Student: The site I'm looking at is chemically mixed. Its helices carry both arginines and aspartates, and beside them runs a strand of leucine, tyrosine and alanine whose backbone can hydrogen-bond with a partner. A binder has to cover the greasy parts without stranding charge. The target is 3-dehydroquinate dehydratase from an unclassified Amycolatopsis, and the binder is a small designed protein.

Target sequence: MHVLVLQGPNLNRLGKRDPRFYGTHPLTEVTSQIDTRAGELGVKVDHVQANCEGRLIDWLQEHQDDADAIICNPAGLTNYGLSLRDALSDTGLDLAIVHLSNPLGREPWRREDVFAEIADLYLAGAGWHGYVMALDGLHVRAADRT

Starting binder, our first baseline: MKKKKSKFFEEMEKDLEIVEKYLEENPEIKEKFNVSPSGFRTRKKKWALVWFPFKDKKPEEVELYVFDIEEKKLIPYEESLEKLREFVKKE

Predicted complex (target, then binder):
């Protein structure tokens, strides 16, 4: 099984943002936790982080043909990233959407998530555990459908 | 006039109200767990599982629990994966 992990804008600054919403761990520790779990499951993972929506789309389109599923944290694109949303949907791959914080406890405009309705799995508010949970959930889904 | 929320977030808010009621009825759980409501959702079925990591644990020492919205009880994380597996087979 091959999973693509897409990290949206500013996620390269994890550990330097409000810990109530983003936690205290750097992105490298987050990707290390994902890689550790992937090794335990026998899952291949490739990661990207970009501050530009187009970079995320280009990278996705370069890698999607060899992939079975996607984990995406759209970050600041959550409320308006329709191009990335359509690119994710167009893959036809199983999709987990991850948010570090729960949008219901933040500004009202953050509740307009354009990615939520296309997700097969949706995880918000579990911090970095959300990525590991997403990987586990996608693995379960793939094992039972093959 | 208020802007109409998406159906997805309206359903999510209802699920979280059930969790909040459970926490109000079980205050010792709020004291033991670092509660941050979240969940697995699928497009076709309204299952929401909420994760409760233990307070004051290192990341590698965290025991994860989820709240089963339908049964209104805490279950171990691994049990939640079994429930997800059963759900996917029915799709």
């Amino acid at each position: 099984m091959h999973v693509l992990v897409l990290q949206g804008p500013n996620l390269n600054r994890l550990g330097k943002r409000d810990p109530r919403f983003y936690g205290t761990h750097p992105l490298t520790e987050v990707t290390s936790q994902i890689d550790t779990r992937a090794g335990e499951l026998g899952v291949k993972v490739d990661h990207v982080q970009a501050n530009c929506e187009g970079r995320l789309i280009d990278w996705l389109q370069e890698h999607q043909d060899d992939a079975d599923a996607i984990i995406c944290n759209p970050a600041g694109l959550t409320n308006y990233g329709l191009s990335l949303r359509d690119a994710l949907s167009d893959t036809g791959l199983d999709l987990a959407i991850v948010h570090l914080s729960n949008p219901l406890g933040r500004e009202p405009w953050r509740r307009e998530d354009v990615f939520a309705e296309i997700a097969d799995l949706y995880l918000a508010g579990a911090g970095w555990h959300g990525y590991v949970m997403a990987l586990d959930g996608l693995h379960v889904r793939a094992a039972d459908r093959t | 006039m208020k802007k109409k929320k998406s159906k997805f977030f309206e359903e999510m808010e209802k699920d979280l109200e059930i969790v909040e009621k459970y926490l109000e009825e079980n205050p010792e759980i709020k004291e033991k767990f670092n509660v941050s409501p979240s969940g697995f959702r699928t497009r076709k079925k309204k299952w929401a599982l909420v994760w409760f990591p233990f307070k004051d644990k290192k990341p590698e020492e965290v025991e994860l629990y989820v709240f089963d919205i339908e049964e209104k009880k805490l279950i171990p994380y691994e049990e939640s994966l079994e429930k997800l597996r059963e759900f996917v087979k029915k799709e």

Tutor: Keep one caution in view: every structure here is a computed model, and every verdict on binding is a prediction from a modelled interface score, not a measurement. Each trial edits the current baseline, and its edits are kept only if it ranks better.

Student: The first trial is on binder strand 1: Ser36 to Ala, Ser38 to Ala and Gly39 to Tyr. Both serines hydrogen-bond to target backbone, Ser36 at Gly125 and Ser38 at Ala124, while Gly39 makes only slight contact. What happens?

Tutor: The trio ranks level with the baseline, so nothing is kept. Ala36 loses its contact, Ala38 rests on the target's Gly125 and Ala126, and Tyr39 covers Tyr122 while pairing backbone to backbone with Ala124. The new apolar contact may offset the lost hydrogen bonds.

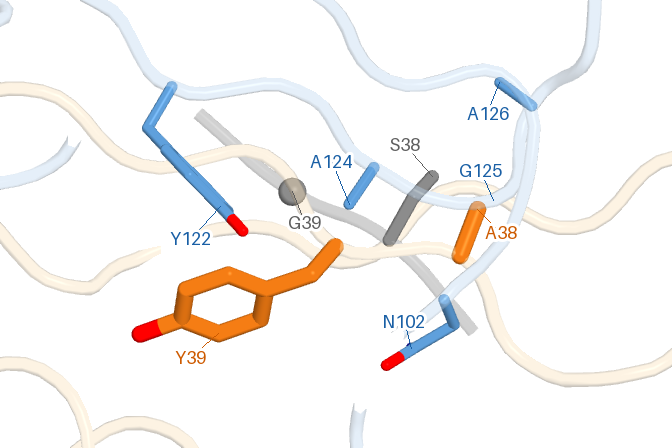
Ser38 to Ala and Gly39 to Tyr near target residues Asn102, Tyr122, Ala124, Gly125 and Ala126, with the old side chains gray, the new ones orange and the target blue. In every panel, a dashed line is a polar contact in that particular model; the text counts only contacts that most of the models share.

Student: Next, Ser38 to Phe, with Arg85 to Lys on helix 3. Ser38 has its hydrogen bond to the backbone of target Ala124, and Arg85 lies against target Val140. Does a large aromatic pay off?

Tutor: In silico it neither outperforms nor underperforms, and the baseline stays. Phe38 spreads over the target's Tyr122, Leu123 and Ala124, and Lys85 keeps the Val140 contact. Again, greasy contact probably makes up for a lost polar one.

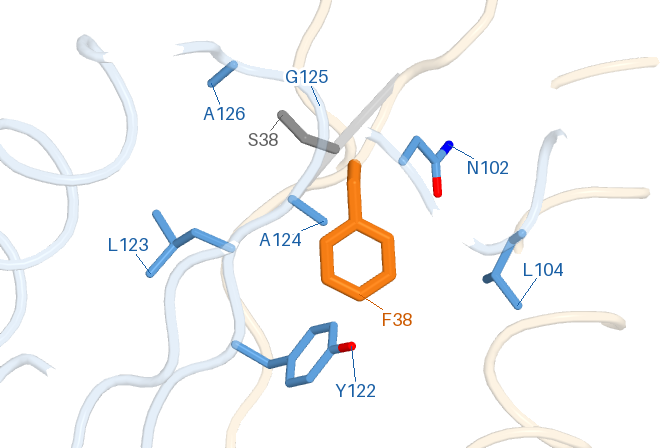
Ser38 to Phe beside target residues Asn102, Leu104, Tyr122, Leu123, Ala124, Gly125 and Ala126.

Student: Now Ser36 to Pro and Leu84 to Met. Ser36 hydrogen-bonds to the backbone of target Gly125, and Leu84, on helix 3, sits against target Gly137 and Val140.

Tutor: This pair is expected to be a weaker binder, and it is dropped. Pro36 has no steady contact, and Met84 keeps Gly137 but loses Val140. Proline cannot replace serine's side-chain hydrogen bond, which may contribute, but the trial can't separate the two edits.

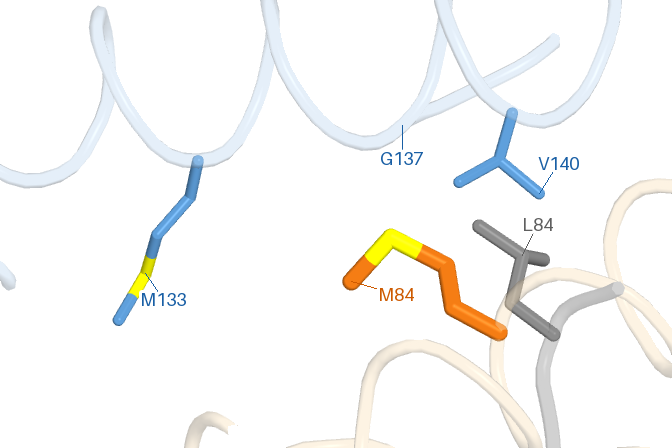
Leu84 to Met facing target residues Met133, Gly137 and Val140.

Student: What about Phe9 to Met on helix 1 with Phe40 to Ile on strand 1? Phe9 touches target Asp113; Phe40 covers target Leu121, Leu123 and Met133.

Tutor: The prediction barely moves, so both phenylalanines remain. Met9 shifts to the target's Ala116, and Ile40 holds only Leu121. Both replacements are still apolar, which may be why the loss of area is tolerated.

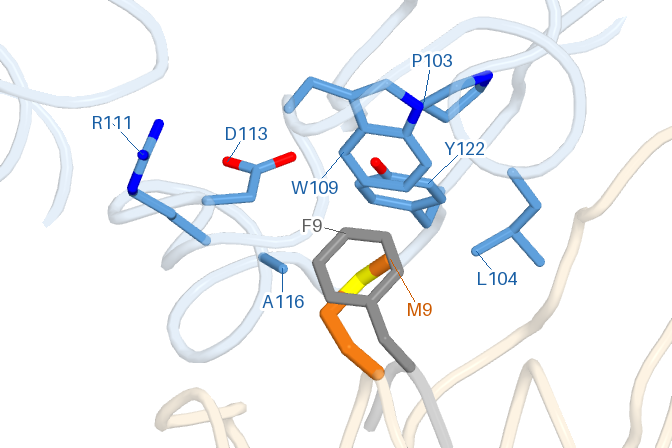
Phe9 to Met near target residues Pro103, Leu104, Trp109, Arg111, Asp113, Ala116 and Tyr122.

Student: Then Pro37 to His and Leu81 to Trp. Pro37 makes a backbone hydrogen bond to target Asn102, and Leu81, on helix 3, leans on target Asp136.

Tutor: No real change in rank, so the baseline stands. His37 makes only glancing contact, while Trp81 adds Gly137 and Val140 to Asp136. Yet neighbouring Leu84 gives up Val140, so the tryptophan may partly be taking over contact the binder already had.

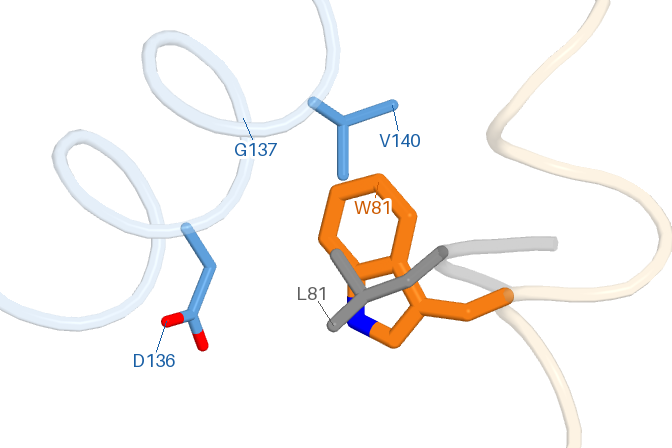
Leu81 to Trp against target residues Asp136, Gly137 and Val140.

Student: Glu13 to Thr and Tyr77 to Asn come next. Glu13, on helix 1, touches target Leu104. Tyr77, on helix 3, covers target Met133 and Asp136 and hydrogen-bonds to Asp136.

Tutor: This one ranks far lower and is discarded. The model gives no trustworthy placement for the variant, so its new contacts can't be read. A likely factor is that asparagine lacks tyrosine's aromatic ring, but Glu13 changed as well.

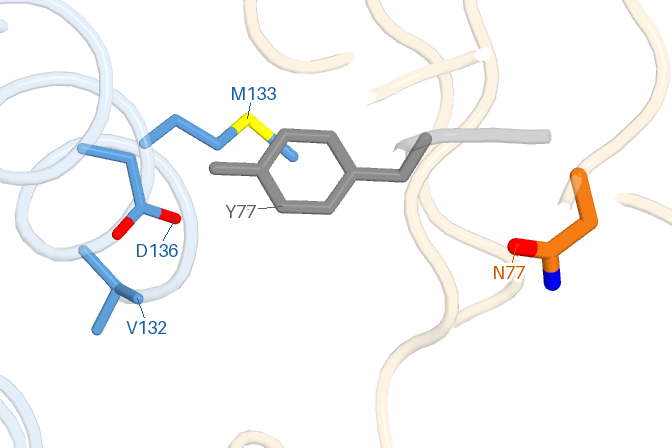
Tyr77 to Asn, with the variant laid onto the earlier design's pose, near target residues Val132, Met133 and Asp136.

Student: Could a positive charge at 77 answer target Asp136? The trial is Met12 to Tyr, Tyr77 to Arg and Glu91 to Asp. Met12 covers target Leu104 and Tyr122, and Glu91 forms a salt bridge with target Arg141.

Tutor: The set is predicted to weaken binding, and none of it is kept. The binder shifts, Arg77 finds no steady partner, and the shorter Asp91 loses its salt bridge. Tyr12 does gain a hydrogen bond to the backbone of the target's Ala124, but loses Leu104. Opposite charge seems to help only where the residues actually meet.

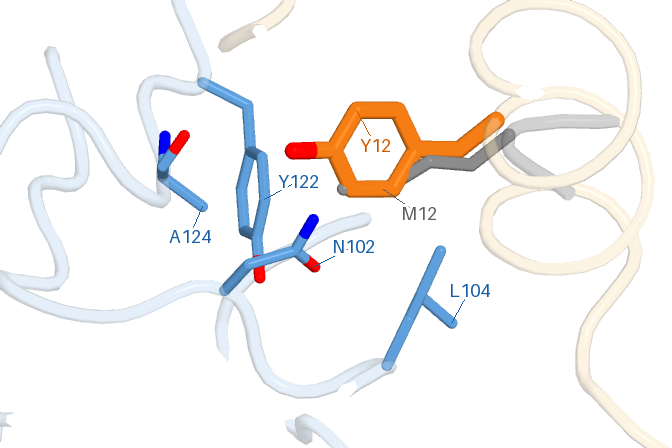
Met12 to Tyr by target residues Asn102, Leu104, Tyr122 and Ala124.

Student: Phe9 to Val, Gly39 to Tyr and Val62 to Ser: Phe9 touches target Asp113, while Gly39 and Val62 make little contact.

Tutor: It comes out even, and the baseline is unchanged. Val9 now meets the target's Arg111 and Glu112, Tyr39 covers Tyr122 and pairs with the backbone of Ala124, and Ser62 touches nothing steadily. Gains at 39 may balance losses nearby, including Ser38's contacts with Ala124.

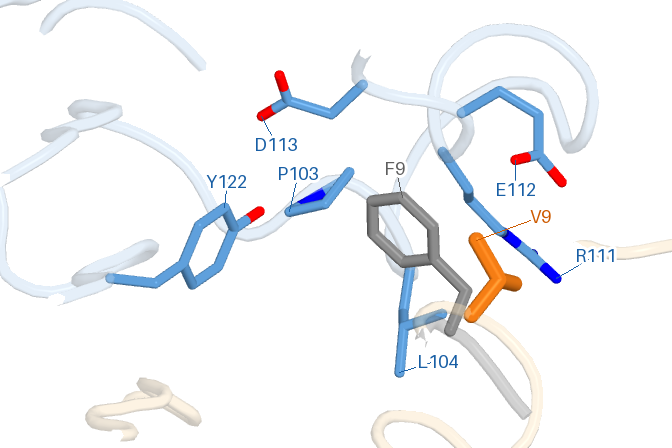
Phe9 to Val near target residues Pro103, Leu104, Arg111, Glu112, Asp113 and Tyr122.

Student: Strand 2 now: Val50 to Arg, Trp51 to Phe and Pro53 to Ala. Only Trp51 has a steady contact, with target Met133.

Tutor: This trio outperforms the baseline in silico, so all three edits carry forward. The binder settles into a shifted pose: Phe51 reaches the target's Leu123 as well as Met133, Ala53 touches Ala126, and Val35 gains a backbone hydrogen bond to Asn102. Arg50 still touches nothing. A smaller aromatic and a small alanine may allow a closer fit.

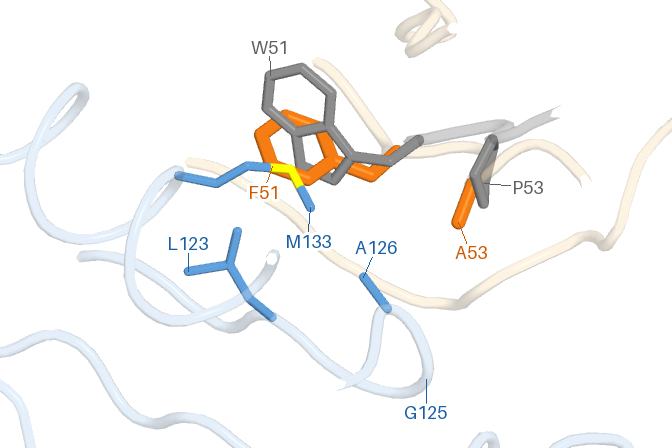
Trp51 to Phe and Pro53 to Ala, with the old binder laid onto the new pose, near target residues Leu123, Gly125, Ala126 and Met133.

Student: On this new baseline, Ser38 to Ala and Gly39 to Tyr return without the change at 36. Ser38 hydrogen-bonds to the backbone of target Ala124, and Gly39 pairs backbone to backbone with target Tyr122.

Tutor: Now the pair ranks higher, and both edits join the baseline. Ala38 sits on the target's Leu123, and residue 39 keeps its backbone pairing. Apolar alanine suits leucine, though the contacts don't show what Tyr39's side chain adds. Ser36 is retained this time, but the pose differs too, so the earlier tie can't be pinned on Ala36.

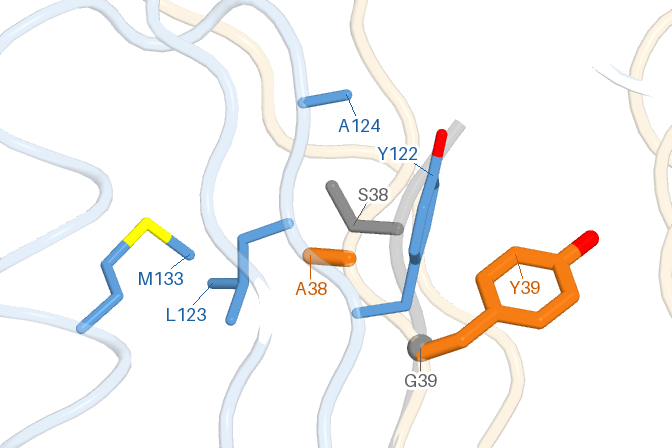
Ser38 to Ala and Gly39 to Tyr near target residues Tyr122, Leu123, Ala124 and Met133.

Student: Lys45 to Val and Val88 to Ala? Lys45, in a loop, has a salt bridge with target Asp120, and Val88, on helix 3, touches target Asp144.

Tutor: The pair is expected to be a much weaker binder, and it is rejected. Val45 cannot form a salt bridge, Ala88 still touches Asp144, and the pose shifts, costing Val35 its hydrogen bond to Asn102. The lost charge pair is a plausible cause, not an isolated one.

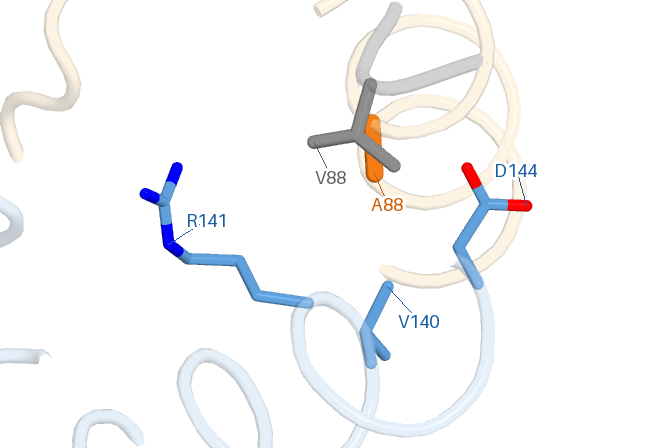
Val88 to Ala beside target residues Val140, Arg141 and Asp144.

Student: Here is a greasier set: Phe9 to Leu, Tyr77 to Leu and Leu84 to Trp. Phe9 touches target Asp113 and Ala116, Tyr77 holds Met133 and Asp136, and Leu84 holds Gly137 and Val140.

Tutor: It ranks far worse, and the baseline stays. The binder lands in a different pose, where Leu9 touches the target's Arg111, Leu77 has almost no contact, and Trp84 covers Leu121, Leu123 and Met133. Leucine cannot make tyrosine's side-chain hydrogen bond to Asp136, which may matter, but three edits share the blame.

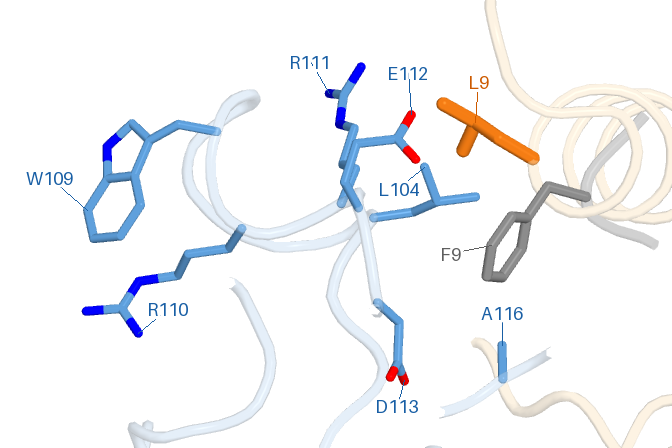
Phe9 to Leu near target residues Leu104, Trp109, Arg110, Arg111, Glu112, Asp113 and Ala116.

Student: Phe40 to Ser, Glu61 to Asp and Val66 to Leu. Phe40 rests on target Leu121; the other two have no steady contact.

Tutor: That trial underperforms and is set aside. Ser40 hardly meets the target's Leu121, while Asp61 and Leu66 change little at the interface. A small polar serine is a poor match for leucine, which is the likeliest reading.

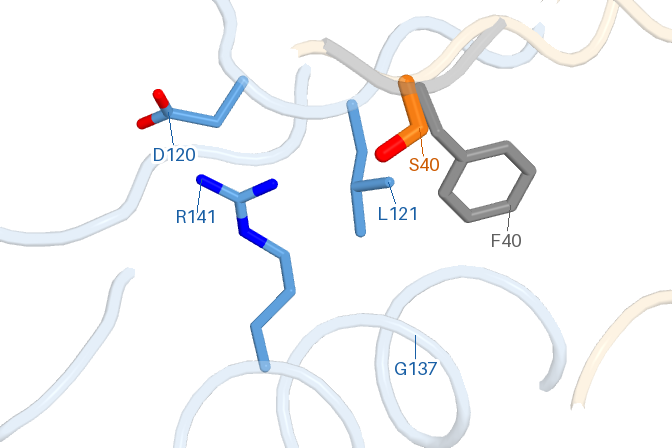
Phe40 to Ser near target residues Asp120, Leu121, Gly137 and Arg141.

Student: Val35 to Ala and Pro37 to Ala look mild. Val35 makes a backbone hydrogen bond to target Asn102. Pro37 covers target Leu104 and Ala124 and pairs with Ala124 through its backbone.

Tutor: Even so, predicted binding drops sharply, and neither edit is kept. Ala37 keeps the backbone pairing but loses the side-chain contacts, and Ala35 loses the bond to Asn102. Less apolar surface at this edge probably contributes.

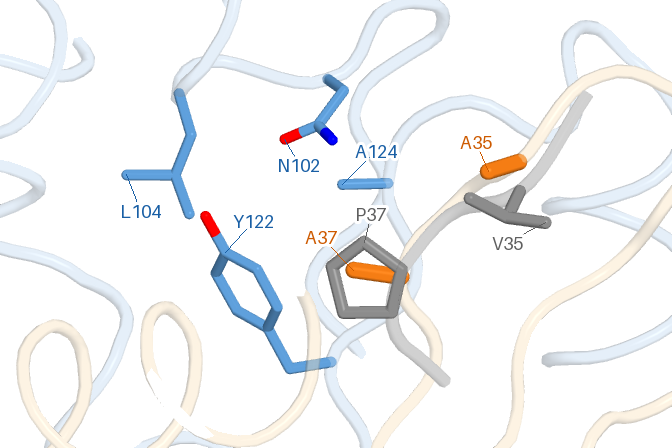
Pro37 to Ala and Val35 to Ala near target residues Asn102, Leu104, Tyr122 and Ala124.

Student: What if strand 1 gets bulk and charge, with Ser36 to Trp and Ala38 to Lys? Ser36 touches target Asn102 and Gly125 and hydrogen-bonds to the backbone of Ala124; Ala38 sits on Leu123.

Tutor: The result is a far lower rank, and the baseline holds. Trp36 rests on the target's Ala126, and Lys38 touches Leu123, Ala126 and Met133, but the strand loses its backbone hydrogen bonds to Asn102 and Ala124. Bulk and a charge set among apolar residues may push it out of place.

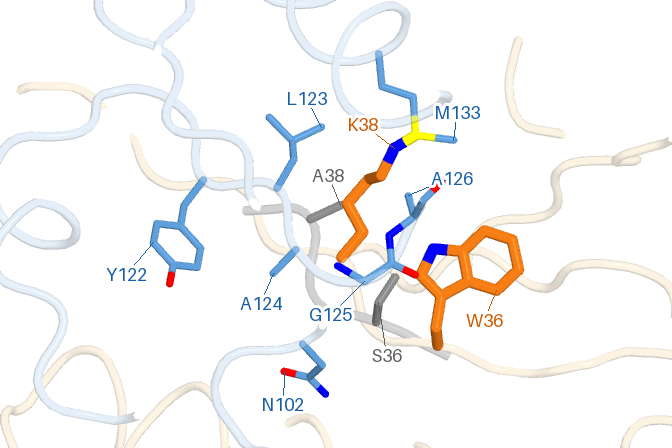
Ser36 to Trp and Ala38 to Lys near target residues Asn102, Tyr122, Leu123, Ala124, Gly125, Ala126 and Met133.

Student: And Trp47 to Arg with Lys55 to Ala? Trp47, in a loop, has no steady contact, and Lys55, on strand 2, lies against target Ala126 and His129.

Tutor: The two together are predicted to strengthen binding, and both are kept. Arg47 remains without a contact, and Ala55 only grazes His129, while Ser36 now hydrogen-bonds to the backbone of Ala126. The contacts don't fully explain the gain.

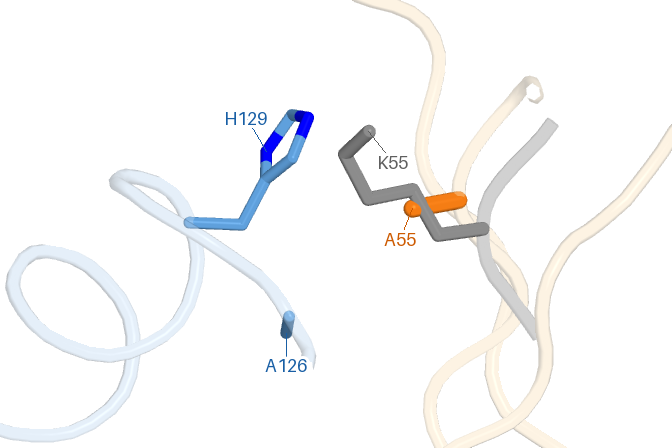
Lys55 to Ala near target residues Ala126 and His129.

Student: So which design finishes on top?

Tutor: This one, the baseline after that trial. It carries Ala38, Tyr39, Arg47, Arg50, Phe51, Ala53 and Ala55, and it ranks far better than the start.

Final binder: MKKKKSKFFEEMEKDLEIVEKYLEENPEIKEKFNVSPAYFRTRKKKRALRFFAFADKKPEEVELYVFDIEEKKLIPYEESLEKLREFVKKE

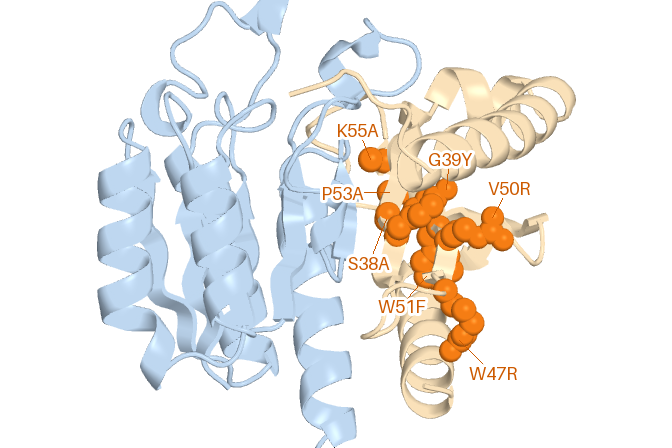
The whole final complex, with the target pale blue, the binder pale orange and the side chains that differ from the start shown as orange spheres.

Student: What does this target want from a binder, then?

Tutor: The predictions favor three things. First, a close-fitting strand 1 along target residues 121 to 126. Position 36 suits a small residue: serine stays, alanine appears only in a tie, and proline and tryptophan appear in losing sets. Position 38 accepts alanine or phenylalanine, while lysine fails alongside Trp36. Keep Val35 and Pro37 together, since trimming both is costly, although His37 appears in a tie. Position 40 should stay apolar against Leu121.

Second, a helix 3 that fits Met133, Asp136, Gly137 and Val140. Tyr77 offers both an aromatic ring and a hydrogen bond to Asp136; asparagine, arginine and leucine all sit in losing sets there, though never alone. Leu84 likewise looks better than methionine or tryptophan, with the same doubt.

Third, modest side chains on strand 2, such as Phe51, Ala53 and Ala55, though each arrived with company.

Avoid giving up Lys45's charge opposite Asp120 without good reason, placing charge where it meets no partner, and forcing bulk into strand 1. Position 9 is more forgiving: methionine and valine both appear in ties. All of this is modelled preference, and whether any of these designs binds is still unknown.